Q: The target is a bacterial 4-fold beta flower domain-containing protein: MEPIFDRNGRTLGWLRDEVILDTNNRNRAFIRDESVYTYQGQYLGRFNKGFFRDRHGNSVAFIQGASGGPITPIPEIPPIPPIPPISPIPPIPQIPPIPPISSLGWSTLSWEQFLVP

The starting binder is a nanobody, numbered sequentially along its chain: EVKLVESGGGLVQPGGSLRLSCAASGGISSININGWYRQTPGKQRDLVADISSSGRTYYGDSVKGRFTISRDNTKNTVYLQMNSLKPEDTAVYYCARIVFTFVGGGYIPTKYWGQGTQVTVSS

Modelled complex:
Amino acid sequence: MEPIFDRNGRTLGWLRDEVILDTNNRNRAFIRDESVYTYQGQYLGRFNKGFFRDRHGNSVAFIQGASGGPITPIPEIPPIPPIPPISPIPPIPQIPPIPPISSLGWSTLSWEQFLVP
Amino acid sequence: EVKLVESGGGLVQPGGSLRLSCAASGGISSININGWYRQTPGKQRDLVADISSSGRTYYGDSVKGRFTISRDNTKNTVYLQMNSLKPEDTAVYYCARIVFTFVGGGYIPTKYWGQGTQVTVSS
Repeated sequence: MEPIFDRNGRTLGWLRDEVILDTNNRNRAFIRDESVYTYQGQYLGRFNKGFFRDRHGNSVAFIQGASGGPITPIPEIPPIPPIPPISPIPPIPQIPPIPPISSLGWSTLSWEQFLVP
Repeated sequence: EVKLVESGGGLVQPGGSLRLSCAASGGISSININGWYRQTPGKQRDLVADISSSGRTYYGDSVKGRFTISRDNTKNTVYLQMNSLKPEDTAVYYCARIVFTFVGGGYIPTKYWGQGTQVTVSS
């Protein structure tokens, strides 16, 4: 599992097999073809080169080794994750919009706001 | 359904302080996030601050260090303490709650809004 960090280097949750988990191992979103979706298949944004990006191409969060976005902080040492449950099969997602041009800037959205369509 | 009631807005001089309150009723869930948004005339609604049910906070760059969001779970109420207020902070402030409900193997968000409260910072 890869920890997900906010712009301040705080741990937001985990990325496991294209499933986005919160810090309590709850399934919050999934990734398909570099697009992020709710568990109703609603589009949320993009994930590529280690950055989660909002609908305007600005970064909300990152994983270690992210590139092509804002300067990332030195992240905290993440907590030890609880053992995750088997992830459910995600639904068929909506057709995603045309991706925005990727920005080098941070989003004004919080992570929890990013997870809301 | 969640109902949100805001209070604490008003007129204040620059450098002053206000405390906004947002009392929530209905739709109680273990996973939620409360936020304060503001909208100035002619502009889009901006996130000011939010706080998750676990206590994690987020602040917009323009208010970081001046505003503090907190929650009292026993009263199901969220507060925004606004210090060192500037004329640029003049806006209608909206409370919002996002409730995550488990459906079909994952958590699904629903967003609820309050009616808004006016904050005016001027001499």

A: All structures and binding outcomes here are computed, not measured.

Q: Can you tell me whether D50I in the binder damages the interface?

A: Yes, binding likely suffers. D50, in CDR2, hydrogen-bonds to target S110, which isoleucine's side chain cannot do. That loss is a plausible cause, though the new design has no reliable modelled pose.

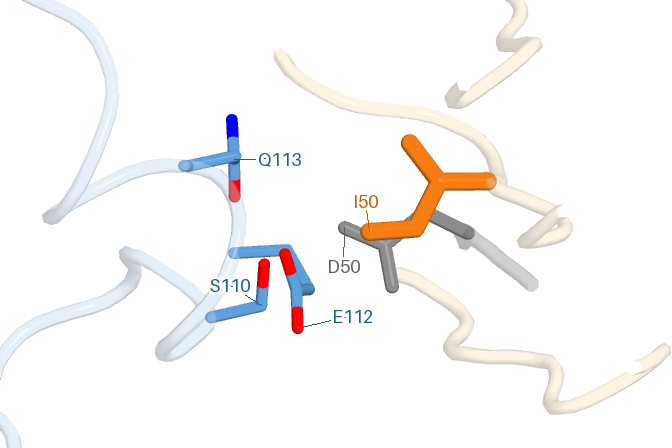
D50I near target S110, E112 and Q113, with the old side chain gray, the new one orange and target residues blue. Throughout, dashed lines are the polar contacts of just the one model drawn; a bond that most other predictions lack is treated as absent in the text.

Q: Verdict on G106W?

A: Predicted to be detrimental. This CDR3 glycine only grazes target N27 and Y39, and with tryptophan the binder cannot be placed confidently. The loop may need glycine's small size or backbone freedom.

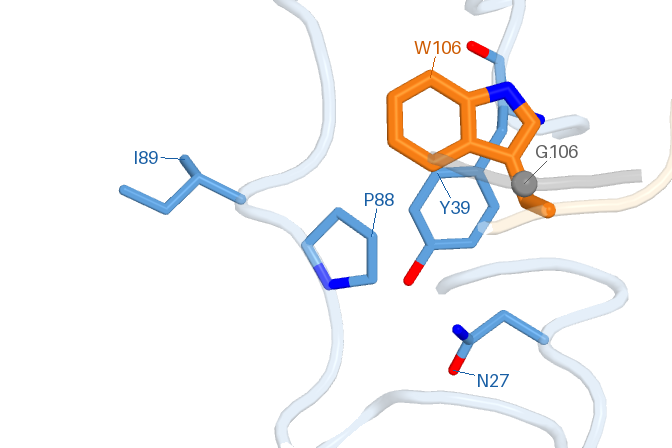
G106W near target N27, Y39, P88 and I89.

Q: Could Y107V weaken the interaction with the target?

A: Yes, it likely does. Y107 in CDR3 rests against target R26 and makes a backbone-to-backbone hydrogen bond with target N27. Valine leaves the pose uncertain, perhaps because it lacks a broad ring to lay against arginine.

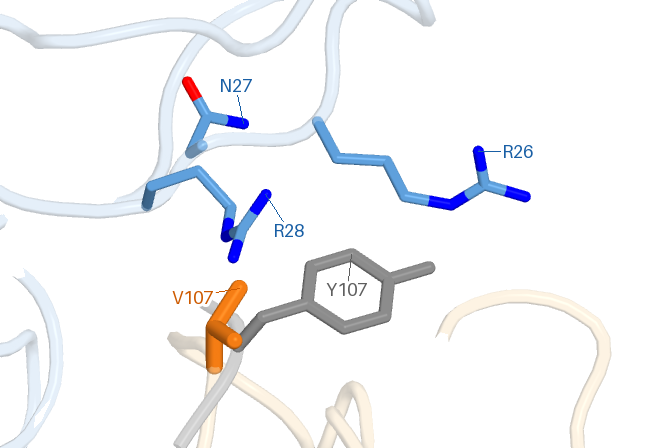
Y107V near target R26, N27 and R28.

Q: Could I98L with Y107S cost the binder some of its grip?

A: Yes, the predicted grip loosens, and no clear pose emerges. Both alter CDR3 packing, I98 against target V116 and Y107 against target R26. Leucine changes the branching and serine removes the ring, but their effects cannot be separated.

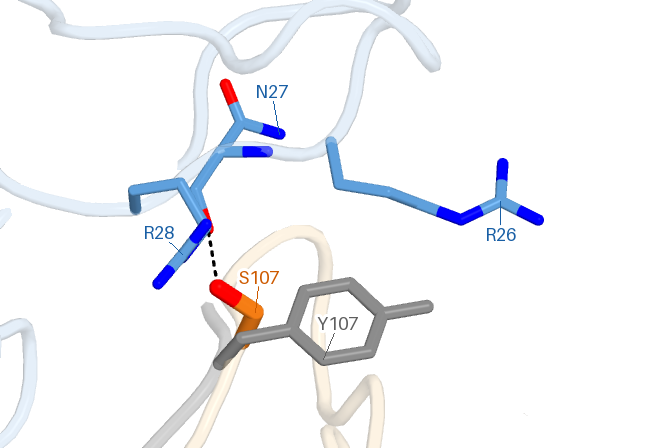
Y107S near target R26, N27 and R28.

Q: Does I108S damage the interface?

A: No, it likely benefits binding. In CDR3, I108 lies against target Y39 and Q40. Serine keeps only the Q40 contact, and binder V103 now reaches Q40 too. A small polar side chain may let the loop settle better beside that glutamine. This design becomes the current lead.

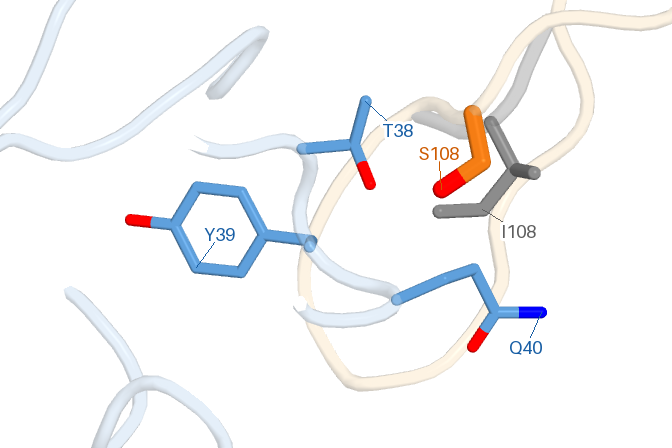
I108S near target T38, Y39 and Q40.

Q: Verdict on G104I?

A: Neutral in the prediction. Either residue at this CDR3 position only brushes target Y39 and P91. Binder V103 and P109 gain packing against target Y39 and T38 respectively, and binder S108 hydrogen-bonds to target Q40, without evident benefit. The current lead keeps glycine.

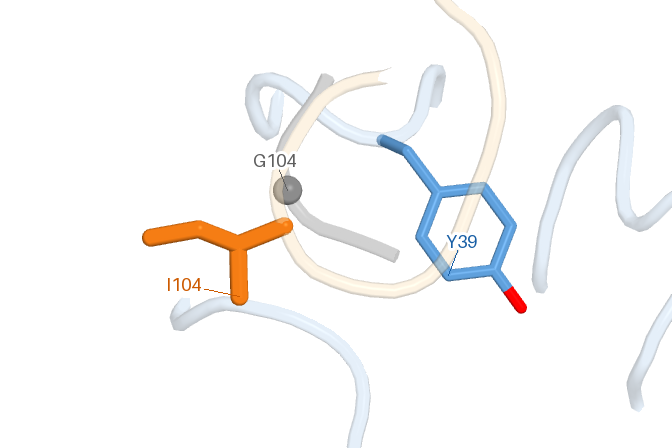
G104I near target Y39.

Q: Could N34D with S108D weaken the interaction?

A: Yes, it likely weakens it. N34 in CDR1 has no stable target contact, while S108 sits against target Q40. With two added negative charges the pose is unresolved, and neither substitution can be singled out from this design.

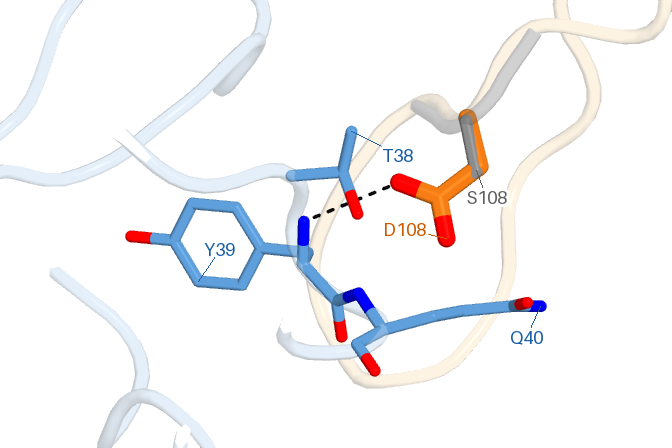
S108D near target T38, Y39 and Q40.

Q: Could R56W with S108Y cost the binder some grip?

A: Yes, the modelled grip loosens greatly. In the current lead, R56 of CDR2 skims target L12, and S108 meets target Q40. Two bulky aromatics may crowd the interface, but there is no dependable pose to confirm that.

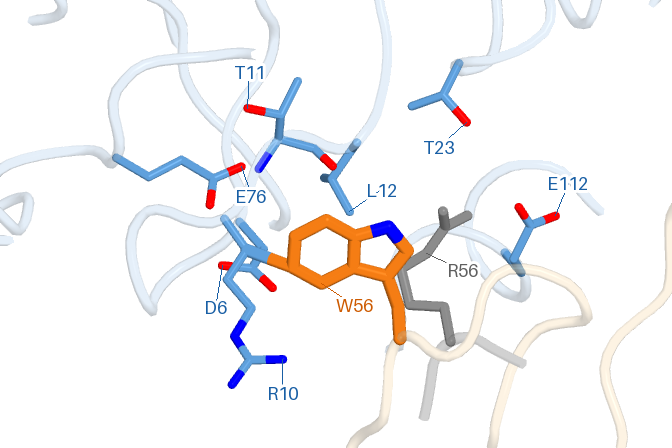
R56W with nearby target residues including R10, T11 and L12.

Q: Would S108M damage the interface?

A: Yes, binding likely suffers, and the binder's placement becomes doubtful. Serine's snug contact with target Q40 may be hard to match with a long, nonpolar methionine, which fits serine's advantage over isoleucine.

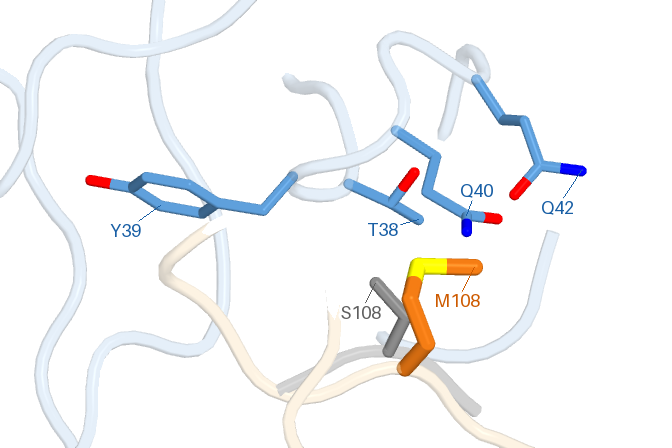
S108M near target T38, Y39, Q40 and Q42.

Q: Verdict on Y107V, now that the binder carries S108?

A: Strongly detrimental, by prediction. Y107 still lies against target R26 and shares a backbone hydrogen bond with target N27, and valine again yields no trustworthy pose. The neighboring serine apparently does not make the ring dispensable.

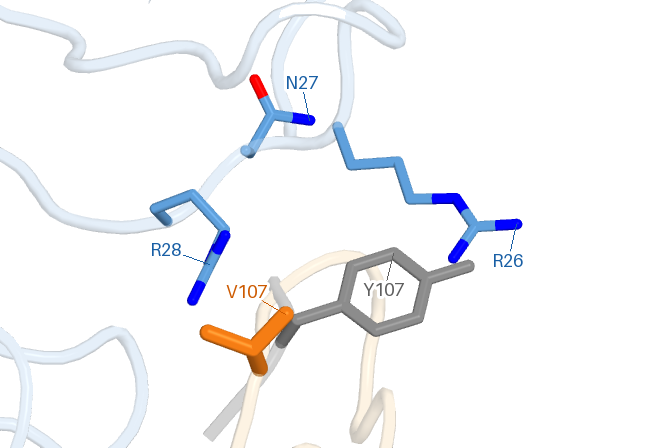
Y107V near target R26, N27 and R28.

Q: Could S30D with F102Y weaken the interaction?

A: Unlikely; the pair is expected to strengthen it. In CDR1, S30 hardly reaches target R26, whereas aspartate forms a salt bridge with it. In CDR3, F102 has no lasting contact, whereas tyrosine lightly touches target P88. Either could contribute, and both join the current lead.

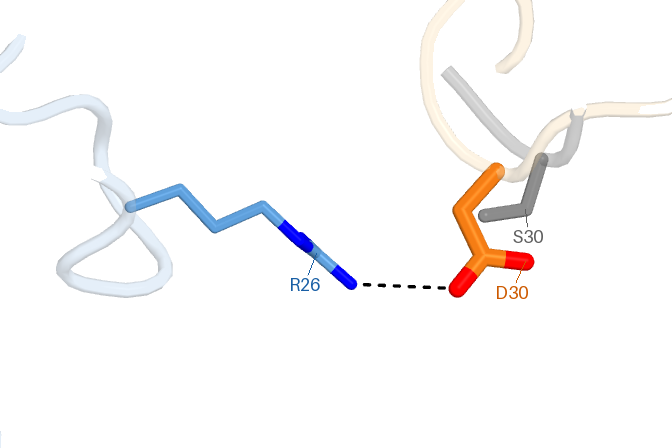
S30D near target R26.

Q: Could N34D alone cost the binder some grip?

A: No, the predicted grip tightens. Neither asparagine nor aspartate holds a steady target contact here. Binder S52 gains packing against target E112, while the salt bridge from binder D30 to target R26 disappears, so the contacts do not readily explain the gain. N34D is carried forward.

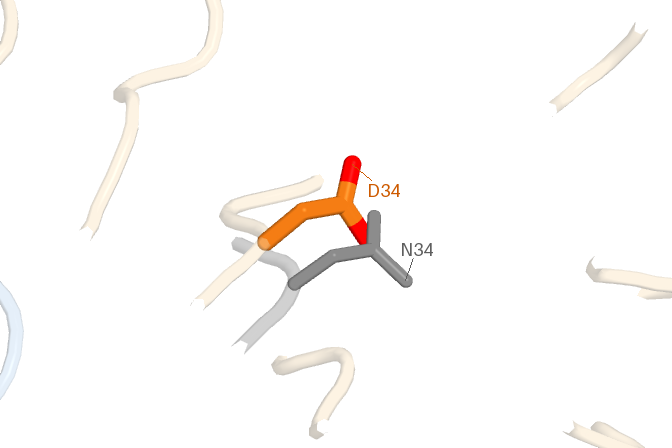
N34D, with no target residue close enough to draw.

Q: Can you tell me whether I33R damages the interface?

A: Yes, binding likely suffers badly. Like isoleucine, arginine at this CDR1 position lies against target E112, forming no salt bridge despite the opposite charges. Binder D30 regains its bridge to target R26, but binder D50 loses its hydrogen bond to target S110, and binder S52 leaves E112. The longer side chain may unsettle CDR2.

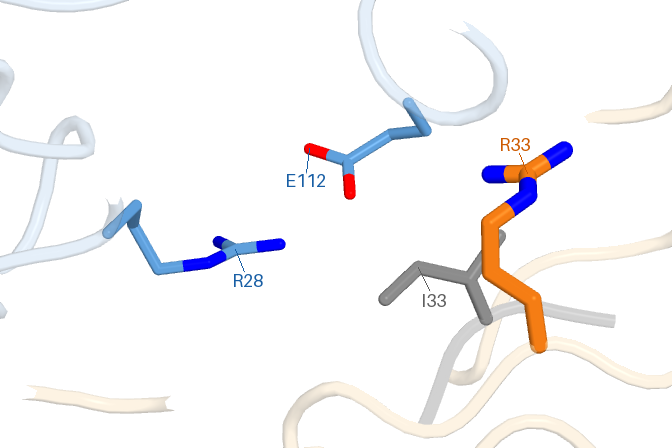
I33R near target R28 and E112.

Q: Verdict on V103Q?

A: Computed to be neutral. This CDR3 residue trades packing against target Q40 for a hydrogen bond to it, perhaps an even exchange, since polar groups must shed water to pair. The current lead keeps valine.

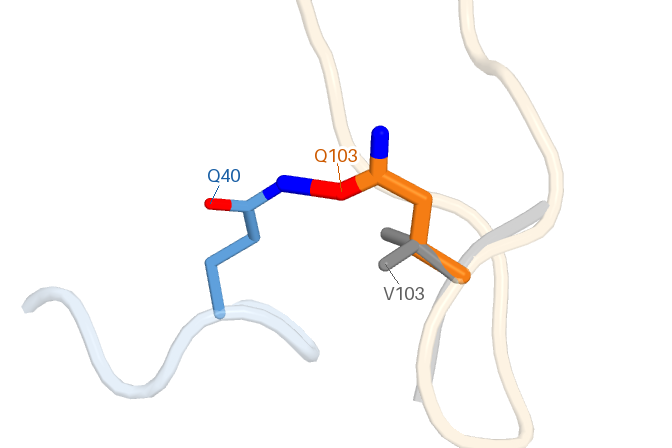
V103Q near target Q40.

Q: Could S108D by itself weaken the interaction?

A: Yes, it likely does. Aspartate still meets target Q40, and binder V103 adds a backbone hydrogen bond to that residue. However, binder P109 loses target T38, and binder S52 loses target E112. The extra charge or size may shift the loop.

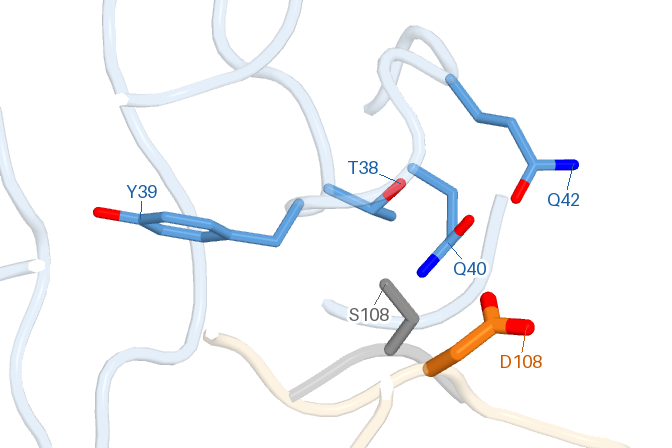
S108D near target T38, Y39, Q40 and Q42.

Q: Could F100D cost the binder some grip?

A: Yes, the predicted grip loosens sharply, leaving no convincing pose. F100 in CDR3 nestles against target R28 and L115. Aspartate could in principle pair with arginine, but probably cannot replace the ring's nonpolar surface.

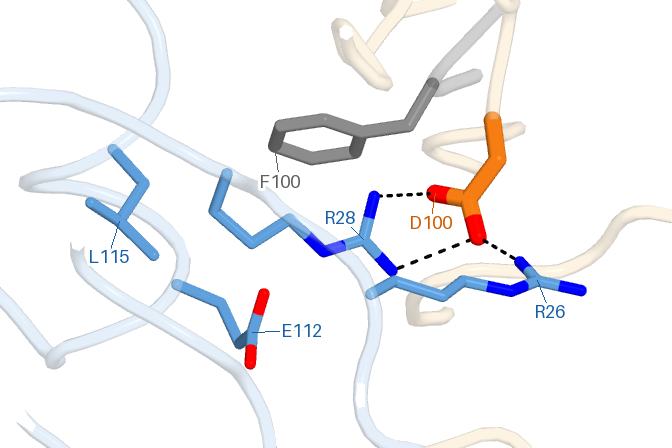
F100D near target R26, R28, E112 and L115.

Q: Does Y102N damage the interface?

A: Yes, binding likely suffers. The shorter asparagine loses tyrosine's faint contact with target P88, and binder S52 parts from target E112. Aromatic rings pair well with proline, though so light a contact may not be the whole explanation.

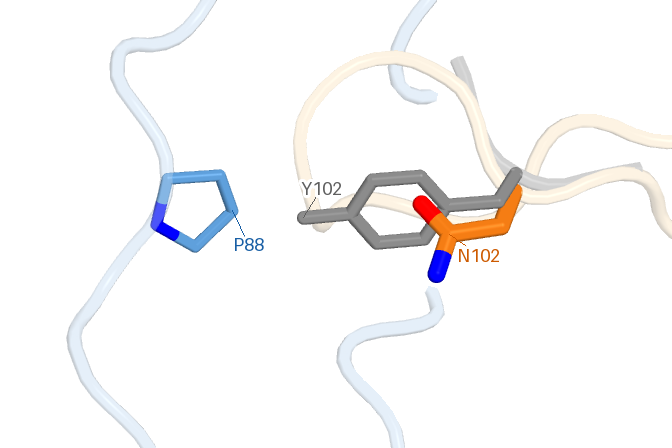
Y102N near target P88.

Q: Verdict on Y102F with S108T?

A: Expected to be detrimental. Phenylalanine, lacking the hydroxyl, loses the touch on target P88. Threonine, with an extra methyl, stays against target Q40. Binder S52 and P109 lose target E112 and T38 respectively. Either substitution could be responsible.

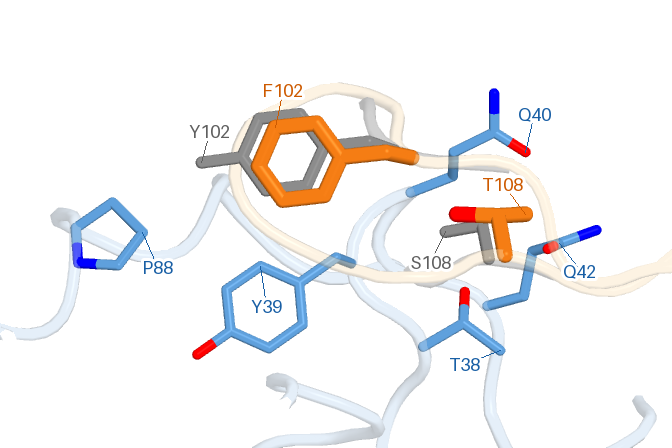
S108T and Y102F near target T38, Y39, Q40, Q42 and P88.

Q: Could G104I weaken the interaction in the current lead?

A: Unlikely; it is predicted to strengthen it, and is kept. Glycine grazes target Y39, I89 and P91, and isoleucine only Y39, so contacts do not explain the gain. Isoleucine might restrain the loop, but its neutral result before S30D, F102Y and N34D suggests that any benefit depends on the surrounding sequence.

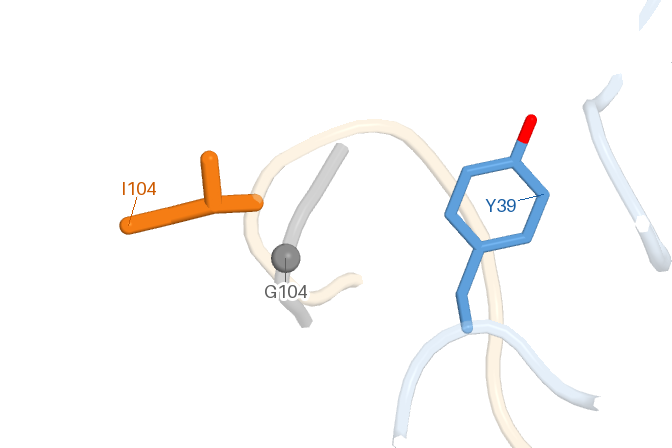
G104I near target Y39.

Q: Which design is best overall?

A: The one carrying S30D, N34D, F102Y, G104I and I108S. It has a confidently modelled interface and is predicted to bind far better than the start: EVKLVESGGGLVQPGGSLRLSCAASGGISDINIDGWYRQTPGKQRDLVADISSSGRTYYGDSVKGRFTISRDNTKNTVYLQMNSLKPEDTAVYYCARIVFTYVIGGYSPTKYWGQGTQVTVSS

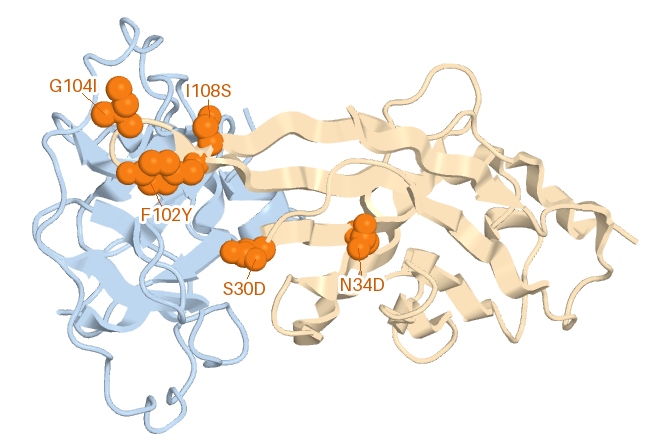
The final complex, with the target pale blue, the binder pale orange and side chains that differ from the start as orange spheres.

Q: What does this target want from a binder?

A: The predictions favor aromatic rings in CDR3, with F100 against target R28 and L115, and Y107 against target R26. Backbone hydrogen bonds from binder G105 and Y107 reach target N27, while nonpolar I98 and P109 cover target V116. Outside that loop, they favor a hydrogen-bonding D50 facing target S110 and a nonpolar I33 beside target E112.

Binder position 108 does best with small, uncharged serine next to target Q40. Tyrosine is favored at 102, and 103 accepts valine or glutamine. Binder D34 and I104 help in this sequence despite little or no direct contact.

The predictions argue against removing the rings at 100, 102 or 107, and against isoleucine at 50, tryptophan at 106, or bulk or negative charge at 108. They also discourage trading packing for a seemingly complementary charge, as in I33R and F100D.